Interviewer: The target is a bacterial hydrolase with this sequence: METSEPKILFFDIGGVLLTNGWGHDSRKLAAERFGLNYDELNTLHNYIFNVFEIGNITLDEYLDTVIFNHPRDFTREDFKEFVYSRSKELPGLLQWMKEWKRDCGFRVISINNEGKELNTYRVKKFKLHECFDAFVSSCDVKMRKPDPNIFLLALGIAQARPEQCYYFDDRIFQVETAKSLGMHAYHHTSFEETKAILERIKKEISQPQ

The starting binder is an antibody Fv, numbered sequentially along each chain: VH: EVQLQESGAELMKPGASVKISCKATGYDFEGYRMEWIKQRPGHSLEWIGEIDLPEGKLYYNEKVKGKVTFTADASSNTAYMQLSSLTSEDSAVYYCARTGFDDGYWGQGTTLTVSS VL: DIELTQSPATLSVTPGDSVSLSCRASQSIRSFLHWYQQKSHESPRLLIKYAKKLMSGIPSRFSGSGSGTDFTLSINSVETEDFGVYFCQQEYSKNPTFGGGTKLDIK

Where does it sit?

Designer: On a helical face bearing Glu77, Asp78, Lys80, Glu81 and Tyr84, flanked by Arg33, Phe34, Tyr121, Lys125 and the loop from Pro71 to Thr75. Antibody residues always carry VH or VL here; the rest are the target's. All structures and binding effects are computed, and would need experiments to confirm them. The best design so far is the reference for each mutant.

Interviewer: In CDR-H1, VH Glu30 grazes Lys125, and VH Arg33 forms salt bridges with Asp78 and Glu81. In CDR-L2, VL Tyr50 lies along Asp73 to Thr75, hydrogen bonding to Thr75 and Asp78. Do VH E30N and R33K with VL Y50G make the binder stickier?

Designer: No, it is predicted to be far less sticky, with no reliable pose. Glycine removes the ring and hydroxyl, and lysine keeps the charge but offers fewer hydrogen bonds than arginine. Either could matter.

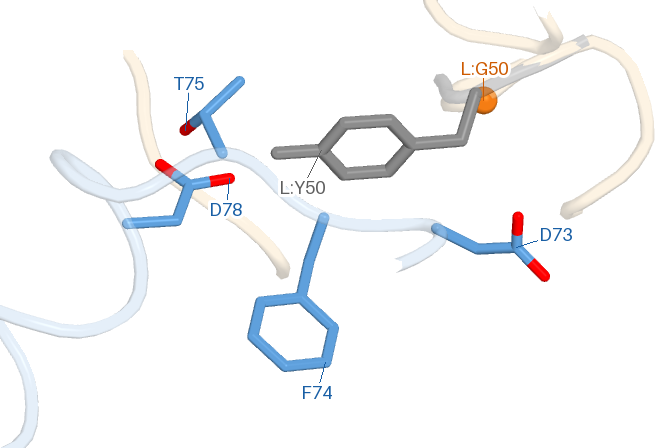
VL Y50G overlaid on the reference pose by Asp73, Phe74, Thr75 and Asp78, with the old side chain gray, the new orange and target residues blue. The close-ups each come from a single predicted structure, whose polar contacts are dashed; the text goes by what most predictions agree on, which may be fewer bonds.

Interviewer: In CDR-H2, VH Pro54 rests against Tyr84 and Tyr121, while VH Glu55 pairs with Lys80 and hydrogen bonds to Tyr84. Could VH P54A, E55D and R33E cost some grip?

Designer: Yes, the predicted grip loosens sharply, and the pose is uncertain. Glutamate at VH 33 faces acids that probably repel it, and the smaller CDR-H2 residues may fall short of their partners.

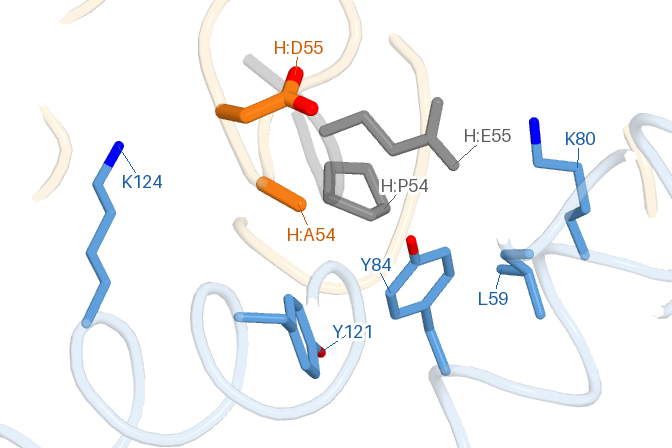
VH E55D and P54A overlaid on the reference pose near Lys80, Tyr84 and Tyr121.

Interviewer: VH Asp28 pairs with Lys125, and VH Phe101 in CDR-H3 nestles against Arg33, Phe34, Phe74 and Asp78. Is binding better with VH D28E, P54D, E55L and F101S?

Designer: No, far worse in the model, which finds no convincing placement. Serine cannot fill that partly aromatic patch, and leucine cannot pair with Lys80, though the blame can't be divided.

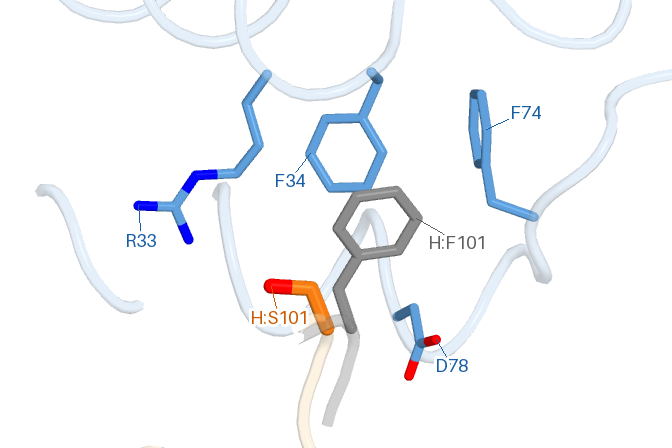
VH F101S overlaid on the reference pose among Arg33, Phe34, Phe74 and Asp78.

Interviewer: VH Tyr32 leans on Glu81, and VH Gly100 skims Asp78 and Glu81. How does binding shift, if at all, with VH D28L, Y32W, E55I and G100R?

Designer: The prediction shifts steeply downward, without a dependable pose. The acids serving Lys125 and Lys80 are gone, and the added bulk may crowd Glu81.

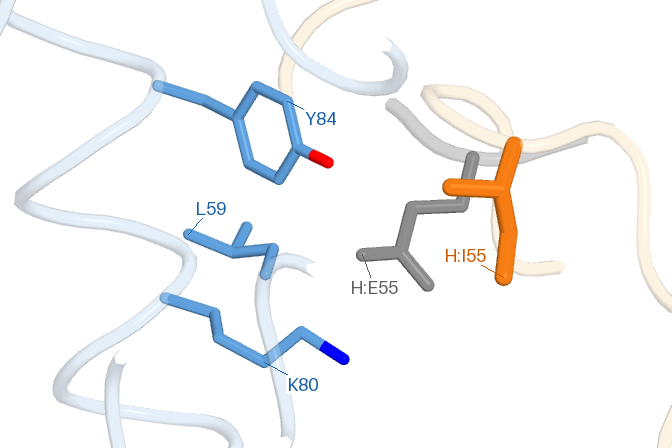
VH E55I overlaid on the reference pose beside Leu59, Lys80 and Tyr84.

Interviewer: Do VH R33E, P54L and G100H, at positions facing the helix acids and the tyrosines, improve complementarity?

Designer: No, predicted binding worsens greatly, and no pose is trustworthy. The charge reversal is again a suspect, although leucine and histidine also need more room.

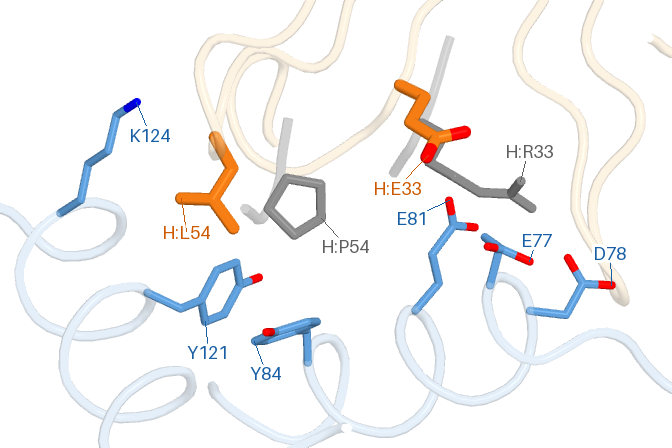
VH R33E and P54L near Glu77, Asp78, Glu81, Tyr84 and Tyr121.

Interviewer: VH Gly31 only brushes Glu81 and Tyr121. In CDR-L3, VL Glu91 grazes Thr75 and VL Lys94 has no lasting contact. Do VH G31T with VL E91A and K94R make it stickier?

Designer: Yes, it is predicted to be stickier, and this becomes the reference. VH Thr31 meets Tyr84 and Ser85 and hydrogen bonds to Tyr121 and Lys125, plausibly using space glycine left empty. The VL mutations add no contacts, and VL Ser31 loses its hydrogen bond to Asp73. Still, no mutation is tested alone.

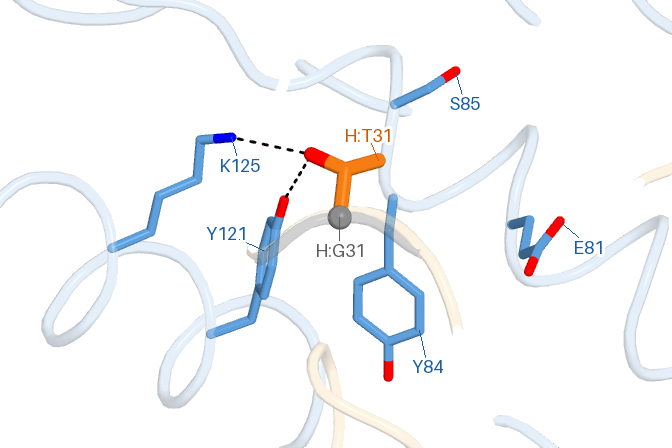
VH G31T among Glu81, Tyr84, Ser85, Tyr121 and Lys125.

Interviewer: VH Leu58 makes no consistent contact, while VH Thr99 and VH Gly100 skim Asp78 and Glu81. Could VH L58P, T99V and G100S cost some grip?

Designer: No, the predicted grip tightens, and these mutations join the reference. Their contacts are unchanged and don't explain it; perhaps they steady the loops.

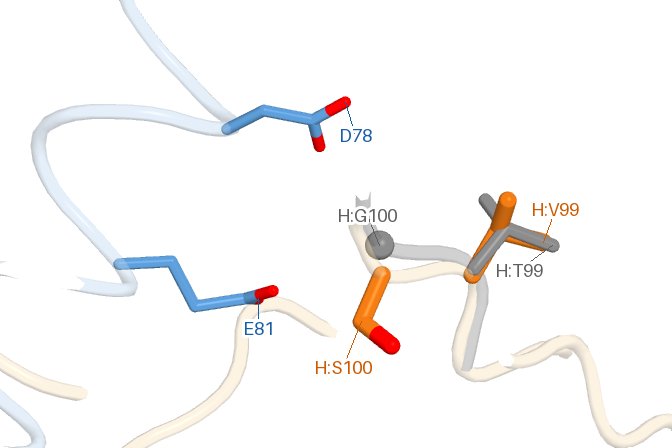
VH T99V and G100S beside Asp78 and Glu81.

Interviewer: In this reference, VL Arg30 touches Pro71 and hydrogen bonds to the Arg72 backbone, and VL Arg94 now pairs with Glu77. Is binding better with VL R30Y and R94Y plus VH D28S and F101N?

Designer: No, it is predicted to be far worse, with no settled pose. Giving up the charges facing Lys125 and Glu77 along with the ring against Phe34 probably removes too much support.

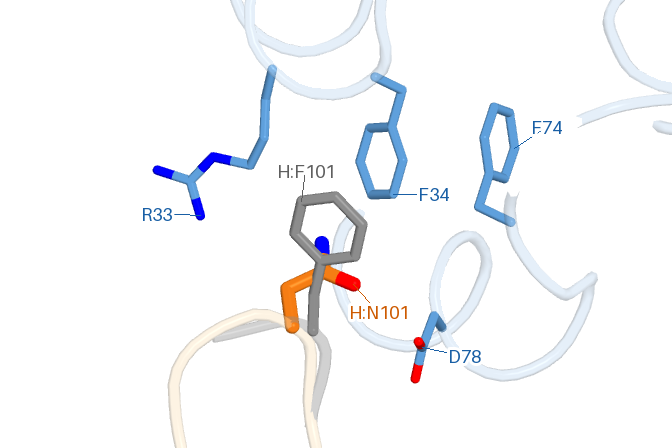
VH F101N overlaid on the reference pose near Arg33, Phe34, Phe74 and Asp78.

Interviewer: VH Glu30 now rests on Lys125, VH Tyr32 on Glu81, and VH Phe101 on Arg33, Phe34 and Asp78. How does binding shift with VH E30D, Y32A and F101I?

Designer: Far downward, by prediction. VH Ile101 keeps only Phe34, VH Ala32 hardly reaches Glu81, and hydrogen bonds from VH Thr31 to Tyr121 and VH Arg33 to Glu81 disappear. New salt bridges, VH Asp30 to Lys125 and VH Arg98 to Glu81, apparently cannot make up for the missing rings.

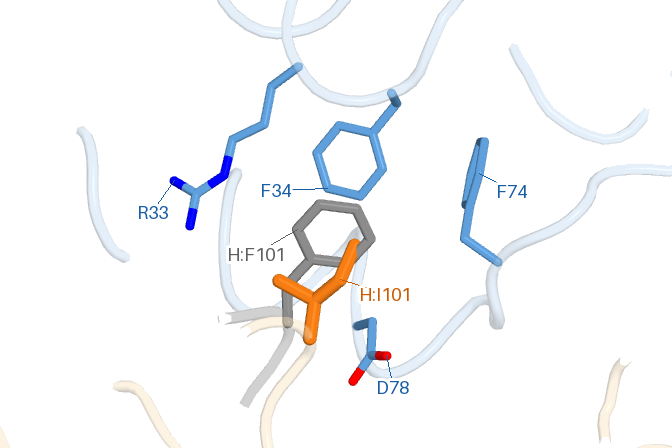
VH F101I near Arg33, Phe34, Phe74 and Asp78.

Interviewer: Do VH Y32N, E55R and F101W, facing Glu81, Lys80 and Phe34 respectively, improve complementarity?

Designer: No, computed binding worsens markedly. VH Trp101 keeps the old contacts and reaches Phe74, and VH Asn32 hydrogen bonds to Glu81. But VH Arg55 puts a positive charge beside Lys80, the likeliest culprit. VH Thr31 also loses its bond to Tyr121, and VL Arg94 its bridge to Glu77.

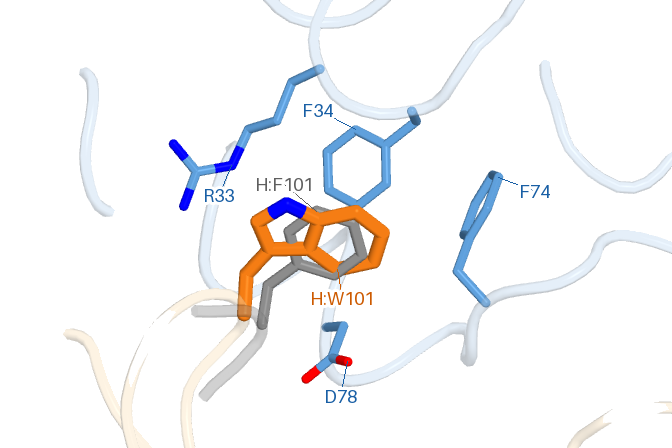
VH F101W near Arg33, Phe34, Phe74 and Asp78.

Interviewer: Do VH D28T and E55D with VL Y50S, replacing partners of Lys125, Lys80 and Thr75, make it stickier?

Designer: No, much less sticky in the prediction, and its placement is unclear. Serine keeps a hydroxyl but probably lacks tyrosine's reach, aspartate shortens the acid facing Lys80, and threonine offers Lys125 no charge.

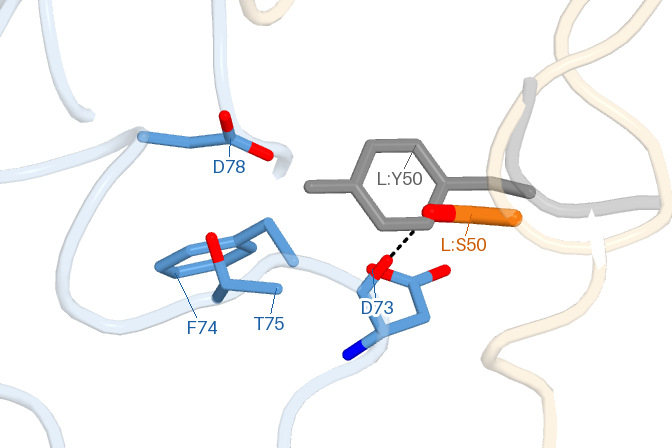
VL Y50S overlaid on the reference pose by Asp73, Phe74, Thr75 and Asp78.

Interviewer: VH Asp52 stays off the target, and VL Ser31 just grazes Asp73. Could VH R33S and D52E with VL R30L and S31N, which also replace the arginines at Glu81 and Arg72, cost some grip?

Designer: Yes, the modelled grip loosens badly, leaving no credible pose. Serine cannot span Glu77, Asp78 and Glu81 as arginine does, so those acids likely go without a countercharge.

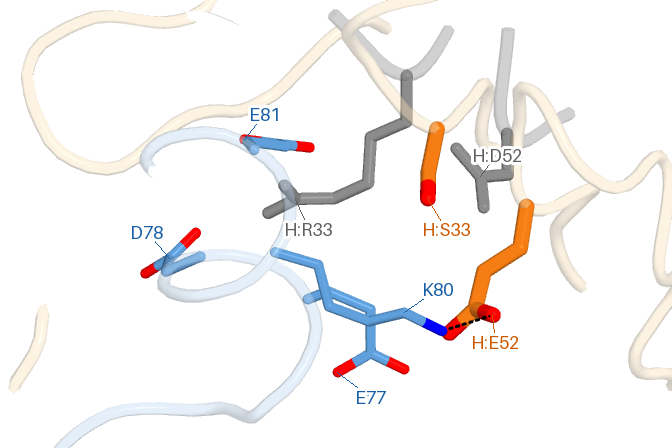
VH R33S and D52E near Glu77, Asp78, Lys80 and Glu81.

Interviewer: In CDR-L1, VL Phe32 covers Arg72 through Thr75, while VL Ile29 has no regular contact. Is binding better with VL I29V, F32L and R94K plus VH E30T?

Designer: No, predicted binding is about the same, so the reference stays. VL Leu32 keeps Asp73 and Phe74, which may be enough. VL Lys94 lets go of Glu77, VL Arg30 loses its Arg72 bond, and VH Thr30 only brushes Lys125. Possibly compensating, VH Thr31 bonds to Lys125 and VL Ser31 settles against Asp73.

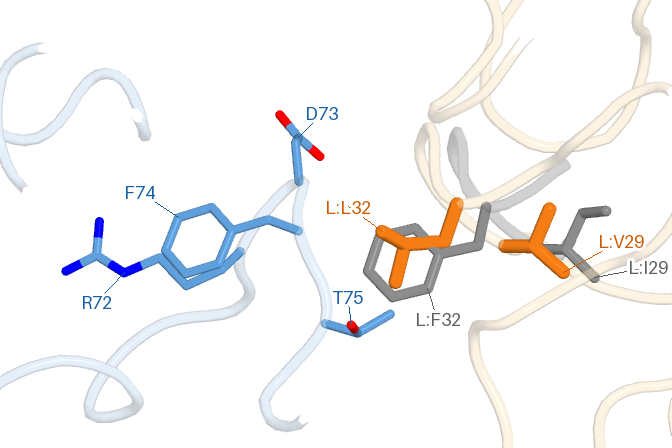
VL F32L and I29V by Arg72, Asp73, Phe74 and Thr75.

Interviewer: VH Asp102 forms a salt bridge with the target's Arg33. How does binding shift with VH R33H, D52F and D102G?

Designer: The estimate shifts far downward, with no well-defined pose. Histidine is short and mostly neutral, a poor substitute among acids, and glycine leaves the target's Arg33 unpaired. Both may contribute.

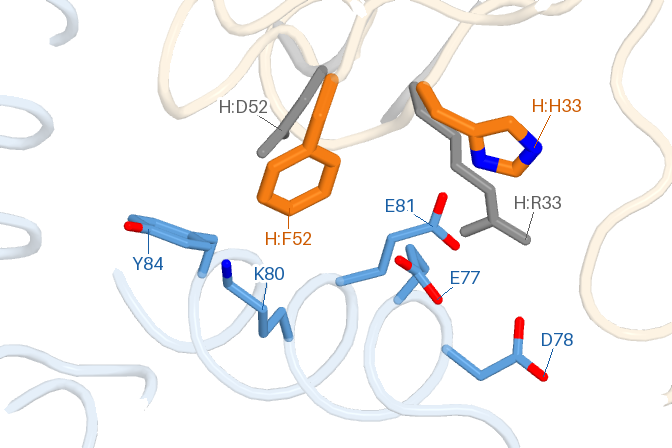
VH R33H and D52F near Glu77, Asp78, Lys80, Glu81 and Tyr84.

Interviewer: VH Val99 lightly touches Asp78 and Glu81. Does VH V99T, with VH E30D by Lys125 and VL F32L on the target loop, improve complementarity?

Designer: No, predicted binding is essentially unchanged, and the reference stands. VL Leu32 again holds Asp73 and Phe74, while VH Asp30 and VH Thr99 make only glancing contact. VH Phe101 slips off Asp78 and VL Arg30 loses its Arg72 bond, so those contacts seem dispensable.

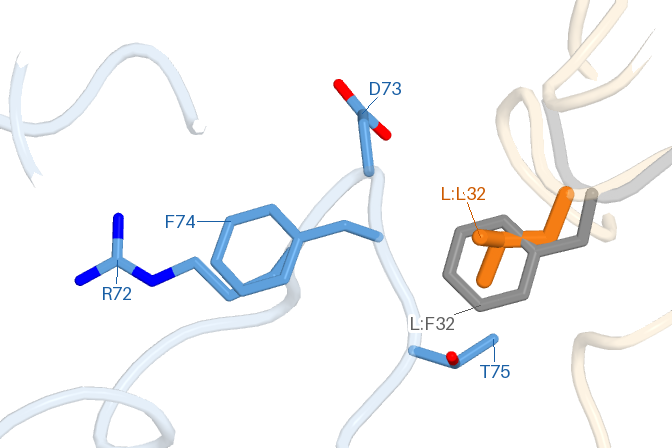
VL F32L beside Arg72, Asp73, Phe74 and Thr75.

Interviewer: VH Ser100 skims Asp78 and Glu81. Does VH S100H, with VH Y32F at Glu81 and VL Y50L at Thr75, make it stickier?

Designer: No, far less sticky as modelled. VH Phe32 still leans on Glu81 and VH His100 stays peripheral, but VL Leu50 keeps only Phe74. Losing the hydrogen bonds to Thr75 and Asp78 is the probable cause. VH Phe101 also leaves Arg33, and VL Phe32 leaves Asp73.

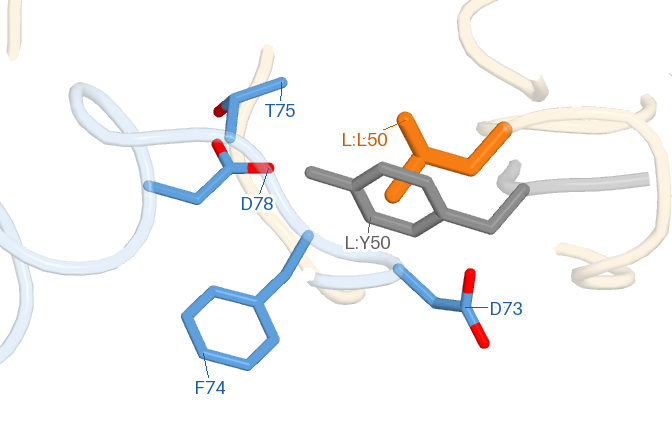
VL Y50L near Asp73, Phe74, Thr75 and Asp78.

Interviewer: Neither VH Asp52 nor VL Pro96 has a stable target contact. Could VH D52S and VL P96K, together with VH E30D and VL F32L, cost some grip?

Designer: No, the predicted grip tightens, giving a new reference. VH Asp30 rests on Lys125, VL Leu32 keeps Asp73 and Phe74, and VL Arg30 loses its Arg72 bond. Since VH E30D and VL F32L brought no gain alongside VH V99T, the other mutations are the likelier source. Neither engages the target, but both make the binder more positive, which may suit this acidic patch.

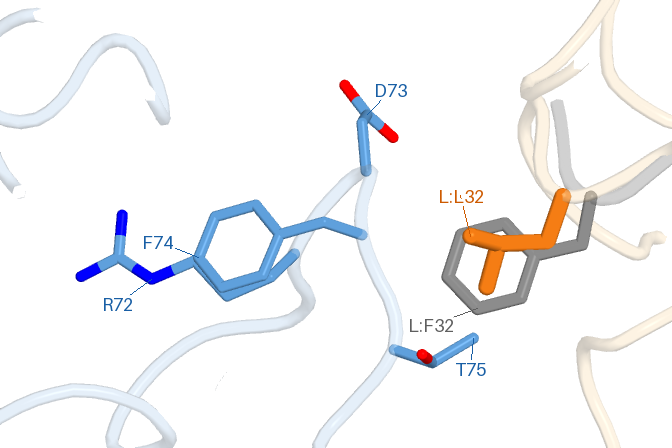
VL F32L against the loop of Arg72, Asp73, Phe74 and Thr75.

Interviewer: Which design is best overall?

Designer: That one, predicted to bind far better than the start, with a confidently modelled interface. It carries VH E30D, G31T, D52S, L58P, T99V and G100S, and VL F32L, E91A, K94R and P96K.

Its sequence is: VH: EVQLQESGAELMKPGASVKISCKATGYDFDTYRMEWIKQRPGHSLEWIGEISLPEGKPYYNEKVKGKVTFTADASSNTAYMQLSSLTSEDSAVYYCARVSFDDGYWGQGTTLTVSS VL: DIELTQSPATLSVTPGDSVSLSCRASQSIRSLLHWYQQKSHESPRLLIKYAKKLMSGIPSRFSGSGSGTDFTLSINSVETEDFGVYFCQQAYSRNKTFGGGTKLDIK

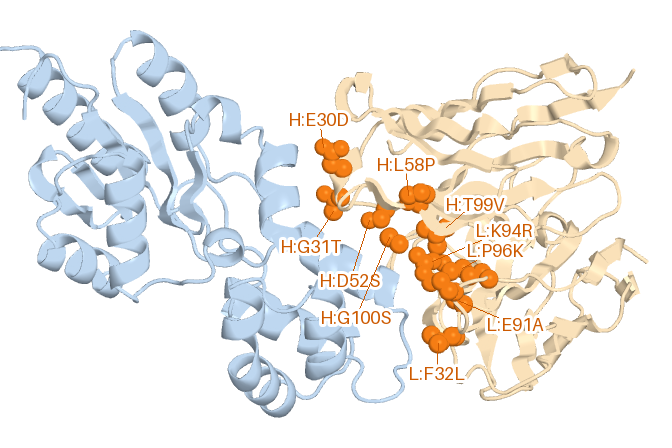
The whole final complex, target pale blue and binder pale orange, with side chains that differ from the start as orange spheres.

Interviewer: What does this target want from a binder?

Designer: The predictions favor matched charges with aromatic packing around them, though grouped mutations make each assignment an inference. The acidic center takes VH Arg33, supported by VL Lys49 at Asp78 and VL Arg94 at Glu77. The basic residues take acids: VH Glu55 for Lys80, VH Asp28 for Lys125 and VH Asp102 for Arg33.

They also favor rings at VH Phe101 and VH Tyr32, VH Pro54 against the tyrosines, and VL Tyr50 for both packing and hydrogen bonds. A small polar residue, VH Thr31, suits the spot by Tyr121, while leucine suffices at VL 32.

They disfavor negative charge at VH 33, positive charge at VH 55, and trimming the side chains that carry the interface. Every mutant replacing VH Arg33, VH Glu55, VH Phe101 or VL Tyr50 is predicted to bind far worse, whereas the predicted gains come from mutations around that intact core.